# Substitutions in a minibinder against a GspE N-terminal domain protein

Our target was a protein from a Planctomycetota bacterium, annotated as containing the N-terminal domain of the type II secretion protein GspE. The site on it combined strands, neighbouring loops and parts of helices.

Target sequence: MKGMERITTVRLAEALSQAAAVPNEKITEALYQQDSTGVPFPELLVEGGDISEWDLAKLVVQHFQLPFLMASNFQIDPNAVACLPEEFLFEHRMLPLHVLGTTLTVSMPVLVTHKVLQEAQQLSSKNLFPIVGLGSENLRFLYELFPSHPRDGDDRRRKQLEKRGTGQSGDSWESIFDVGDQEVLKDLGL

We started from this 91-residue minibinder with two helices: GDDDDDDEEEEEEEEEEIEELIEFLKKRLKNAKEFLKELEEKLEELAKSKEGSEDEKKEMKTLEFLKKMAKKEIEFLEFLISVLEKYQKKQ

Here is the predicted structure of the unmutated complex.
Amino acid sequence: MKGMERITTVRLAEALSQAAAVPNEKITEALYQQDSTGVPFPELLVEGGDISEWDLAKLVVQHFQLPFLMASNFQIDPNAVACLPEEFLFEHRMLPLHVLGTTLTVSMPVLVTHKVLQEAQQLSSKNLFPIVGLGSENLRFLYELFPSHPRDGDDRRRKQLEKRGTGQSGDSWESIFDVGDQEVLKDLGL
Amino acid sequence: GDDDDDDEEEEEEEEEEIEELIEFLKKRLKNAKEFLKELEEKLEELAKSKEGSEDEKKEMKTLEFLKKMAKKEIEFLEFLISVLEKYQKKQ
């Protein structure tokens, strides 16, 4: 597991540098802070304003060819939400979407680590199927689901991400995904 | 000498980490393929009912979307495993 986190970190840092999305010195500084504090370096870059959450999600989707989902207008299954503890969901900006058989589909920001996915599998007793989403949108929906949840640090982060986080508004999940997917393909020259 | 032993130990640890990563990705791949199968079975079940309630129509759209996502995840995992296995053999 340690090796996977290191390989993923290096590949993401390389993608950020190659795309010139973040100055190399900021990437290096965030990697150093990740090693010393345990906070994932992409989270440090987003919170520091070095890259928007949207631009990071686009780069991750493009570079890793991962599935992407805007959480707007998705009909969230309450049975899926019940699979994971409220505090865990808020801590990781993880939004359960759907449960079918042994598989729990979750929207998660690109900032969630592999270790967090394994912890979620243990807590839910489900196989997790992750889809990349925007943490700011996930948090908005989490407050709708749990309106009594404390808002201190989460509120500050939510406001910062809302300035950057709404790329699309739509009634169809397929429409939202297709738009984001086509933008990634155009960037790749496909 | 001592330097040779240190270099050999580091190379063995790196090979073990890559092998563990490949095995983990293969487990994720298996899970994604099982999920795709579950999605296809549920879609066939809903298509057979033909009752066409709004809730069933919304669920079918959700499942079709998730089927697209599972196919993308499978493609990504197969690619990543292939790359890592080629890297491992070149070492």
């Amino acid at each position: 597991m340690k090796g996977m986190e290191r390989i993923t970190t290096v590949r993401l840092a390389e993608a950020l540098s190659q795309a010139a999305a973040v100055p190399n010195e900021k990437i290096t500084e965030a990697l150093y802070q990740q090693d010393s504090t345990g906070v994932p370096f992409p989270e440090l870059l987003v919170e520091g304003g070095d890259i928007s959450e949207w631009d990071l999600a686009k780069l991750v989707v493009q570079h890793f060819q991962l599935p992407f989902l805007m959480a707007s207008n998705f009909q969230i299954d309450p049975n899926a939400v019940a699979c994971l503890p409220e505090e865990f969901l808020f801590e990781h900006r993880m939004l359960p979407l759907h449960v079918l058989g042994t598989t729990l589909t979750v929207s998660m920001p690109v900032l969630v680590t592999h270790k967090v996915l394994q912890e979620a599998q243990q807590l839910s007793s489900k196989n997790l199927f992750p889809i990349v989403g925007l943490g700011s949108e996930n948090l908005r929906f989490l407050y709708e689901l749990f309106p009594s949840h404390p808002r201190d640090g989460d509120d500050r982060r939510r406001k910062q991400l809302e300035k950057r986080g709404t790329g699309q508004s739509g009634d169809s999940w397929e429409s939202i995904f297709d738009v984001g997917d086509q933008e990634v393909l155009k960037d790749l020259g496909l | 000498g001592d330097d040779d032993d240190d270099d050999e130990e580091e190379e063995e640890e790196e090979e073990e980490e890559i092998e563990e990563l490949i095995e983990f990705l293969k487990k994720r791949l298996k899970n994604a393929k099982e999920f795709l199968k579950e999605l296809e079975e549920k879609l066939e079940e809903l298509a057979k009912s033909k009752e066409g309630s709004e809730d069933e129509k919304k669920e079918m759209k959700t499942l079709e979307f998730l089927k697209k996502m599972a196919k993308k995840e499978i493609e990504f995992l197969e690619f990543l495993i292939s790359v890592l296995e080629k890297y491992q053999k070149k070492q």

Every structure and binding effect here was predicted by computation, and none was measured. Each mutant was compared with the parent sequence, meaning the best design up to that point. All substitutions were in the binder.

## Phenylalanine 35 to tryptophan, glutamate 38 to asparagine, lysine 72 to tyrosine

This mutant was expected to be a much weaker binder, and it could not be placed reliably on the target. Phe35 had rested against the target's Leu100, Thr103 and Phe129, while Glu38 and Lys72 only grazed the surface. Tryptophan may have been too bulky there, but we could not separate the three substitutions.

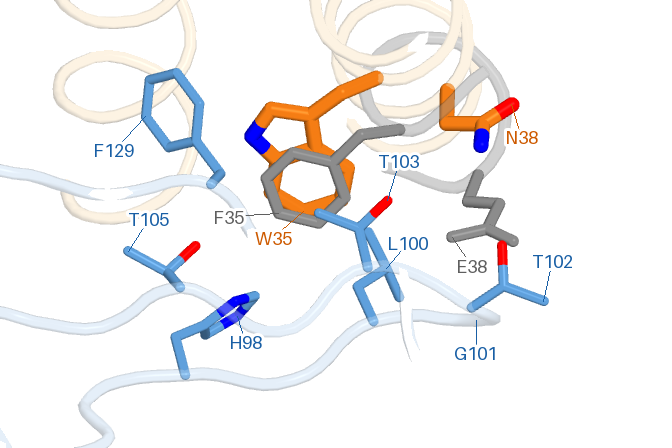
Phenylalanine 35 to tryptophan and glutamate 38 to asparagine near the target's Leu100, Thr103 and Phe129, with old side chains gray, new ones orange and target residues blue. In every panel, a dashed line is a polar contact in that particular model; the description keeps to bonds found in a majority of the models.

## Valine 83 to phenylalanine

This substitution was predicted to be harmless, but no improvement, so the parent stayed. Neither side chain made lasting contact with the target, although the binder's Phe76 lost touch with target Leu66.

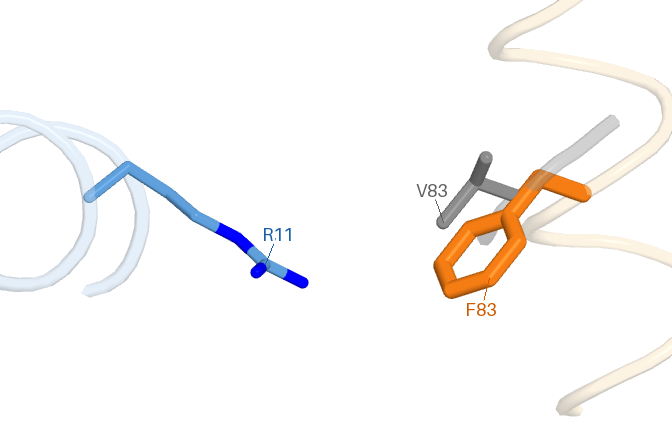
Valine 83 to phenylalanine, with the target's Arg11.

## Aspartate 2 to proline, phenylalanine 76 to tyrosine, valine 83 to phenylalanine

Together, these were expected to enhance affinity, and all three entered the parent sequence. The contacts did not clearly explain why. Positions 2 and 83 held no steady contact, and Tyr76 only brushed the target's Arg11, Phe64 and Gln65, where phenylalanine had packed against Phe64 and Leu66. Elsewhere, the binder's Glu38 gained a hydrogen bond to target Thr102.

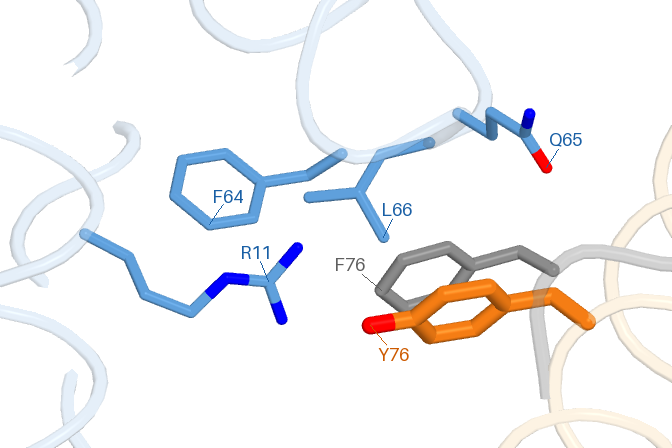
Phenylalanine 76 to tyrosine, with the target's Arg11, Phe64, Gln65 and Leu66.

## Arginine 28 to glutamine

Here the mutant was expected to be a stronger binder, and it became the parent. Arginine had skimmed the target's His114 and Pro130, whereas glutamine lay lightly against Gln121 and Leu128. A shorter, neutral side chain may have fitted better, with an amide able to hydrogen-bond to exposed backbone.

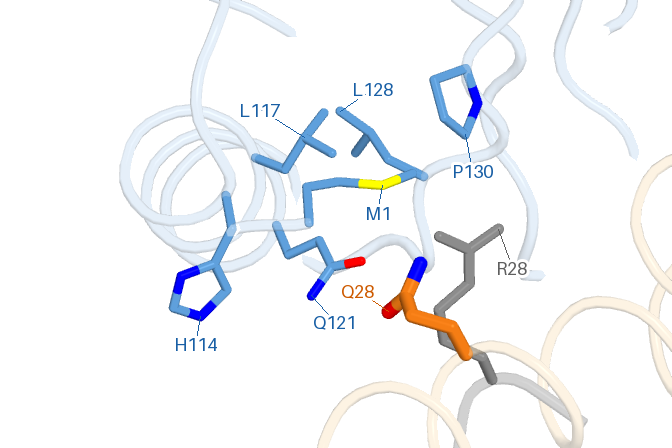
Arginine 28 to glutamine, with the target's His114, Gln121, Leu128 and Pro130.

## Glutamate 73 to aspartate

Shortening this side chain was expected to reduce affinity, and we kept glutamate. Both residues touched the target's Phe129, and the binder's Leu66 even gained contact with target Thr105. Aspartate probably offered the ring less nonpolar surface, and it is also less comfortable in a helix.

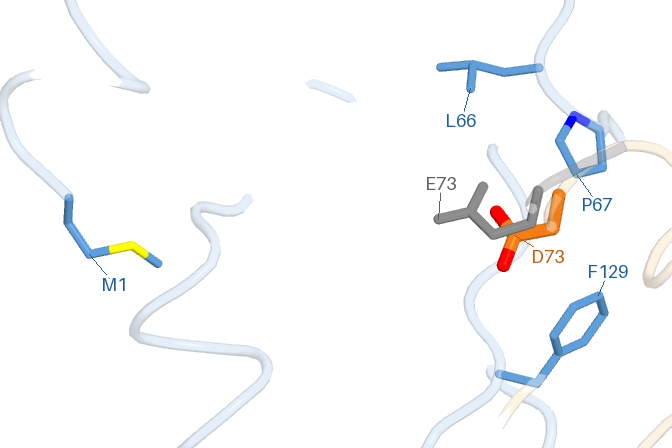
Glutamate 73 to aspartate, with the target's Pro67 and Phe129.

## Lysine 72 to leucine, tyrosine 76 to valine

The pair was predicted to be harmful and was dropped. Leucine traded Lys72's salt bridge with target Asp181 for packing against target Pro67. Tyr76, which in this parent had settled onto the target's Phe64 and Leu66, gave way to a valine that scarcely reached them. Either loss could have mattered.

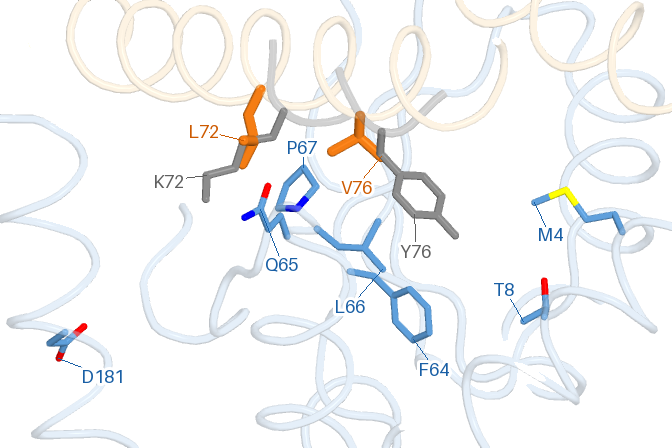
Lysine 72 to leucine and tyrosine 76 to valine, with the target's Phe64, Leu66, Pro67 and Asp181.

## Threonine 62 to phenylalanine, tyrosine 76 to serine, leucine 84 to phenylalanine

We set this mutant aside, as it was expected to be a far weaker binder. Phe62 kept threonine's partners, the target's Phe74 and His98, but Ser76 hardly met target Phe64, and position 84 lost target Ile7. The binder shifted, separating its Glu59 and Leu66 from His98 and its Phe65 from Phe74. Crowding at 62 and lost packing at 76 were both plausible causes.

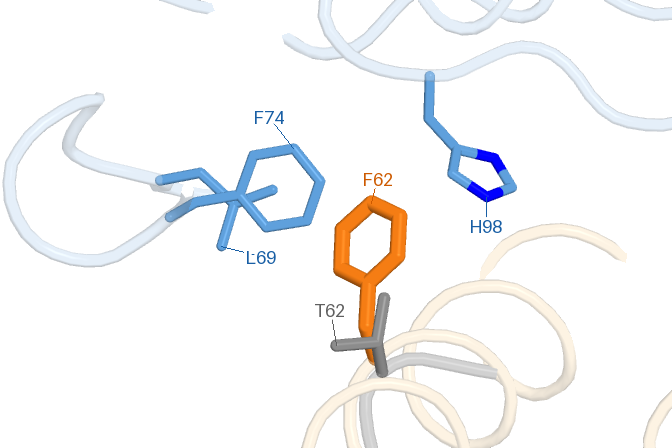
Threonine 62 to phenylalanine beside the target's Leu69, Phe74 and His98, with the old binder laid onto the new pose.

## Leucine 39 to phenylalanine, glutamate 59 to aspartate, phenylalanine 79 to histidine

These were predicted to be neutral overall, and the parent stood. Phe39 extended leucine's contact with target Leu100 to Thr103 and Phe129, while the binder's Phe35 left Leu100 and picked up target Asn127 and Leu128. Asp59 lost glutamate's hydrogen bond to target His98, and His79 lost a faint contact with target Arg11. Gains and losses may have cancelled.

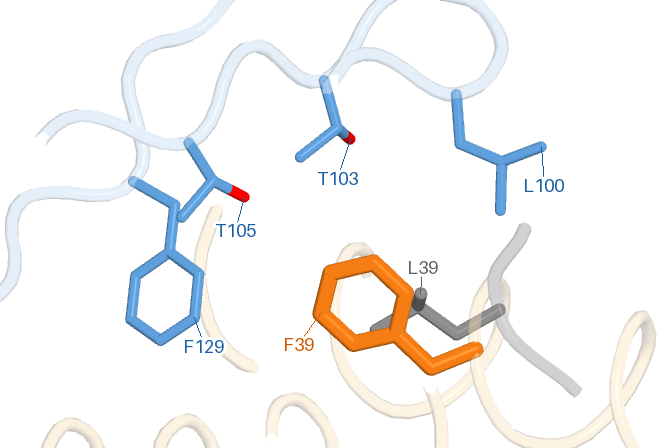
Leucine 39 to phenylalanine, with the target's Leu100, Thr103 and Phe129.

## Methionine 69 to leucine, lysine 72 to tryptophan

This combination was expected to reduce affinity sharply and went no further. Leucine retained methionine's contacts with the target's Pro67, Phe129 and Ile131, while tryptophan gave up the salt bridge to target Asp181 and found no steady partner. That cast suspicion on position 72, although branched leucine might also have fitted poorly.

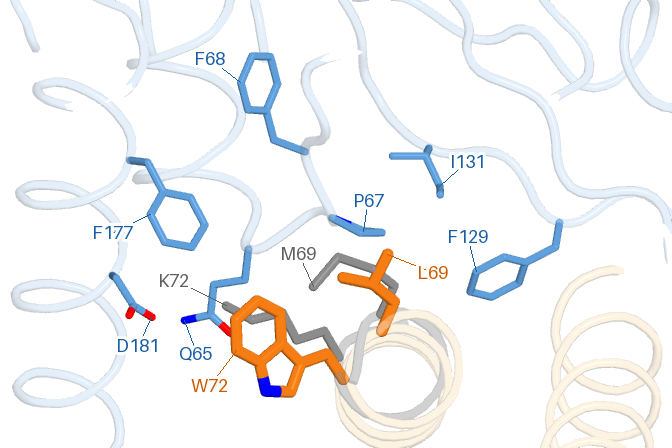
Methionine 69 to leucine and lysine 72 to tryptophan, with the target's Pro67, Phe129, Ile131 and Asp181.

## Leucine 66 to proline

Proline was predicted to be very harmful and was rejected. Leucine had leaned on the target's His98, whereas the mutant had no dependable bound arrangement. Lacking a backbone amide hydrogen, proline probably disrupted the second helix in the middle of its binding face.

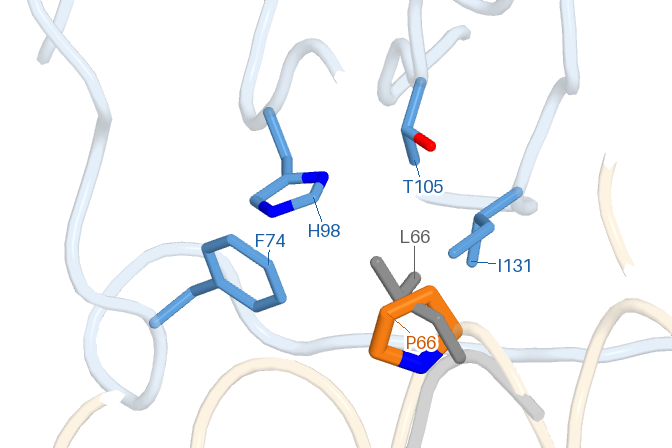
Leucine 66 to proline near the target's Phe74, His98 and Thr105, with the mutant laid onto the earlier design's pose.

## Phenylalanine 35 to serine

With serine, the design was expected to be a weaker binder, so phenylalanine stayed. Serine touched and hydrogen-bonded to target Thr103 but no longer covered Leu100 or Phe129, and the binder's Glu59 lost its bond to target His98. A small polar group apparently could not replace the ring's hydrophobic packing.

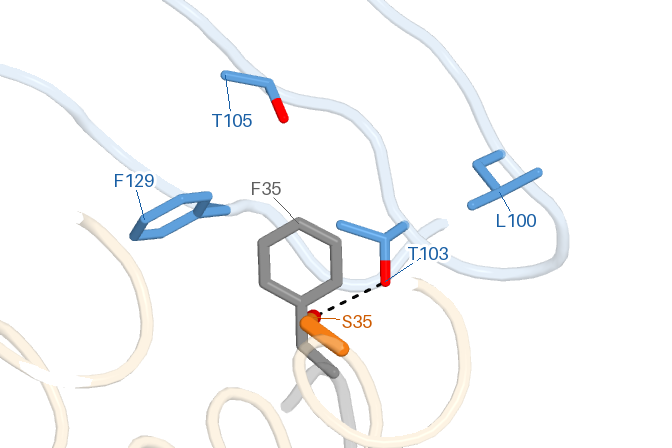
Phenylalanine 35 to serine, with the target's Leu100, Thr103 and Phe129.

## Aspartate 3 to leucine, glutamate 73 to tyrosine

These two were predicted to be helpful, and both were carried forward. Position 3 had no steady contact either way, while Tyr73 kept target Phe129 and added Pro130. Aromatic rings pack well against phenylalanine and proline, making tyrosine the likelier contributor, though it was not tested alone. Meanwhile, the binder's Lys42 lost target Leu100, and its Glu59 lost target His98.

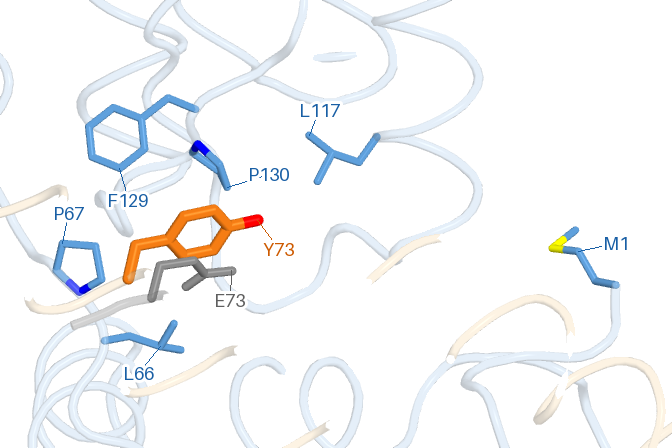
Glutamate 73 to tyrosine, with the target's Phe129 and Pro130.

## Glutamate 14 to leucine, glutamine 28 to lysine, phenylalanine 83 to histidine

Affinity was expected to fall steeply, and none of these was retained. In the parent, Glu14 formed a salt bridge with target Arg6, Gln28 hydrogen-bonded to the backbone of target Leu128, and Phe83 now lay against target Arg11. All these interactions vanished, and Lys28 merely grazed target Gln121. The binder also moved, loosening its Leu21 and Phe24 from the target helix carrying His114, Leu117 and Gln118.

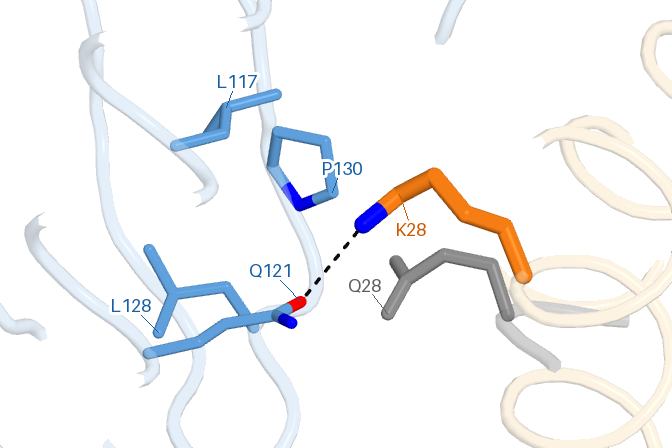
Glutamine 28 to lysine, with the target's Gln121 and Leu128.

## Methionine 69 to alanine

This truncation was predicted to be harmless, without displacing the parent. Alanine still touched the target's Pro67 and Phe129 but lost Ile131. New contacts perhaps compensated, as the binder's Glu59 and Thr62 met target His98 and its Leu66 met target Thr105.

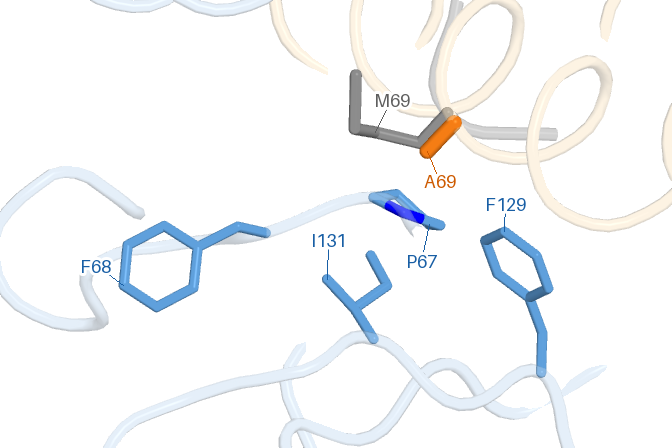
Methionine 69 to alanine, with the target's Pro67, Phe129 and Ile131.

## Alanine 70 to valine

Valine was expected to leave affinity about the same, and alanine remained. Both sat against the target's Phe129, suggesting room for a little more bulk but no reward for it. The binder's Phe65 gained target Val184, while its Leu39 lost target Leu100.

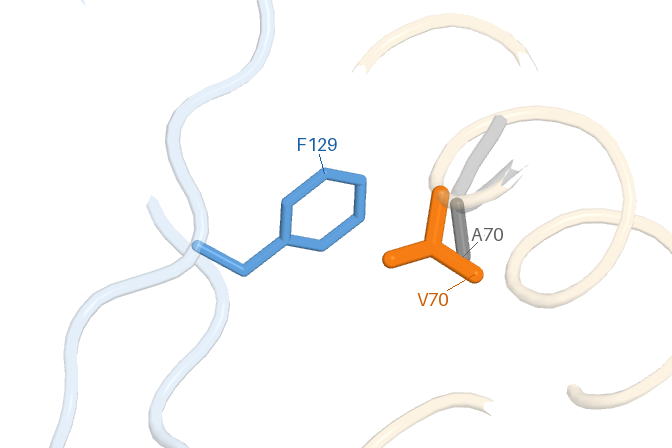
Alanine 70 to valine, with the target's Phe129.

## Glutamate 14 to aspartate

The mutant was expected to be an equally good binder, and the parent was unchanged. Either acid formed the salt bridge with target Arg6, so length seemed to matter little here.

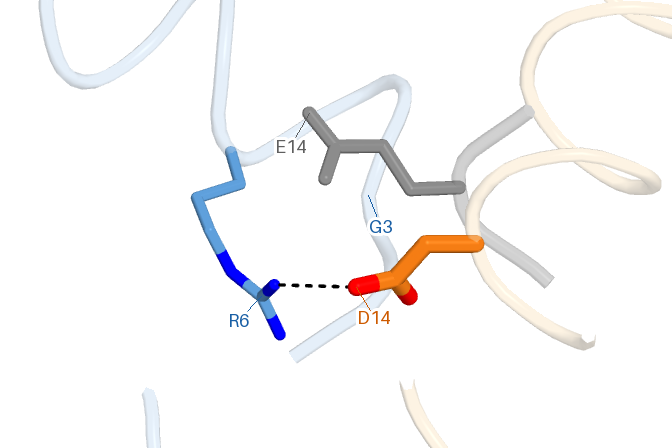
Glutamate 14 to aspartate, with the target's Gly3 and Arg6.

## Glutamine 28 to threonine, phenylalanine 65 to tyrosine, leucine 66 to proline

This trio was predicted to be severely harmful, gave no trustworthy complex and was discarded. Gln28 had bonded to the backbone of target Leu128, Phe65 had lain against target Leu69, Phe74 and Gly180, and Leu66 against target His98. Proline alone had done similar damage, so we learned little about its companions.

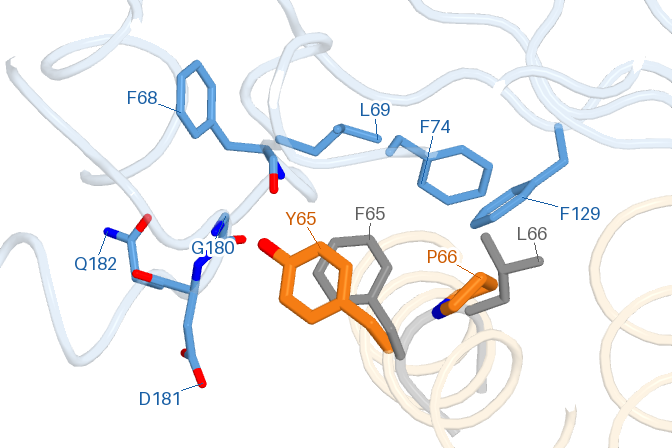
Phenylalanine 65 to tyrosine and leucine 66 to proline near the target's Leu69, Phe74 and Gly180, with the mutant laid onto the earlier design's pose.

## Glutamate 11 to lysine, isoleucine 18 to valine

No real change in affinity was expected, and neither substitution was adopted. The charge reversal at 11 involved no steady target contact, and Val18 only brushed target Ile7, where isoleucine had no lasting partner.

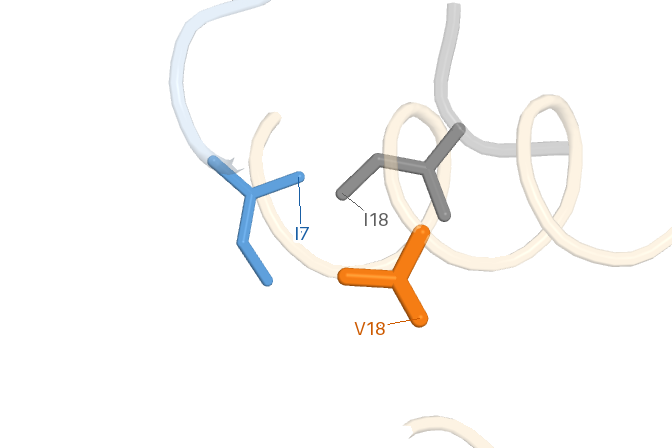
Isoleucine 18 to valine, with the target's Ile7.

## What the target wanted from a binder

The best design carried Pro2, Leu3, Gln28, Tyr73, Tyr76 and Phe83. It had a confidently modelled interface and was expected to be a far stronger binder than the starting design.

Final sequence: GPLDDDDEEEEEEEEEEIEELIEFLKKQLKNAKEFLKELEEKLEELAKSKEGSEDEKKEMKTLEFLKKMAKKYIEYLEFLISFLEKYQKKQ

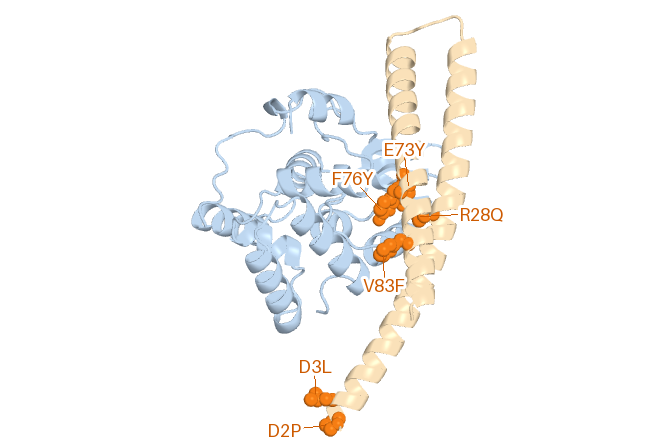
The final complex, with the target pale blue, the binder pale orange and side chains that differ from the start as orange spheres.

The predictions favored hydrophobic cover around the target's Phe129. Phenylalanine at binder position 35 spanned it along with Leu100 and Thr103, and tyrosine at 73 extended the cover to Pro130. Beside them, methionine or alanine served at 69, and alanine or valine at 70. Further rings lined the interface: the binder's Phe24 on target His114, Leu117 and Gln118, its Phe65 on target Leu69 and Phe74, its Tyr76 on target Phe64 and Leu66, and its Phe83 on target Arg11.

Among polar residues, the predictions favored glutamine at 28 for the backbone of target Leu128 and accepted either acid at 14 opposite target Arg6. Keeping Lys72 looked prudent, although it ended up against target Pro67 without its salt bridge and was never replaced alone.

The clearest things to avoid were proline at 66, serine at 35 and aspartate at 73. Tryptophan at 35 and small residues at 76 also accompanied weaker predicted binding, but only alongside other substitutions.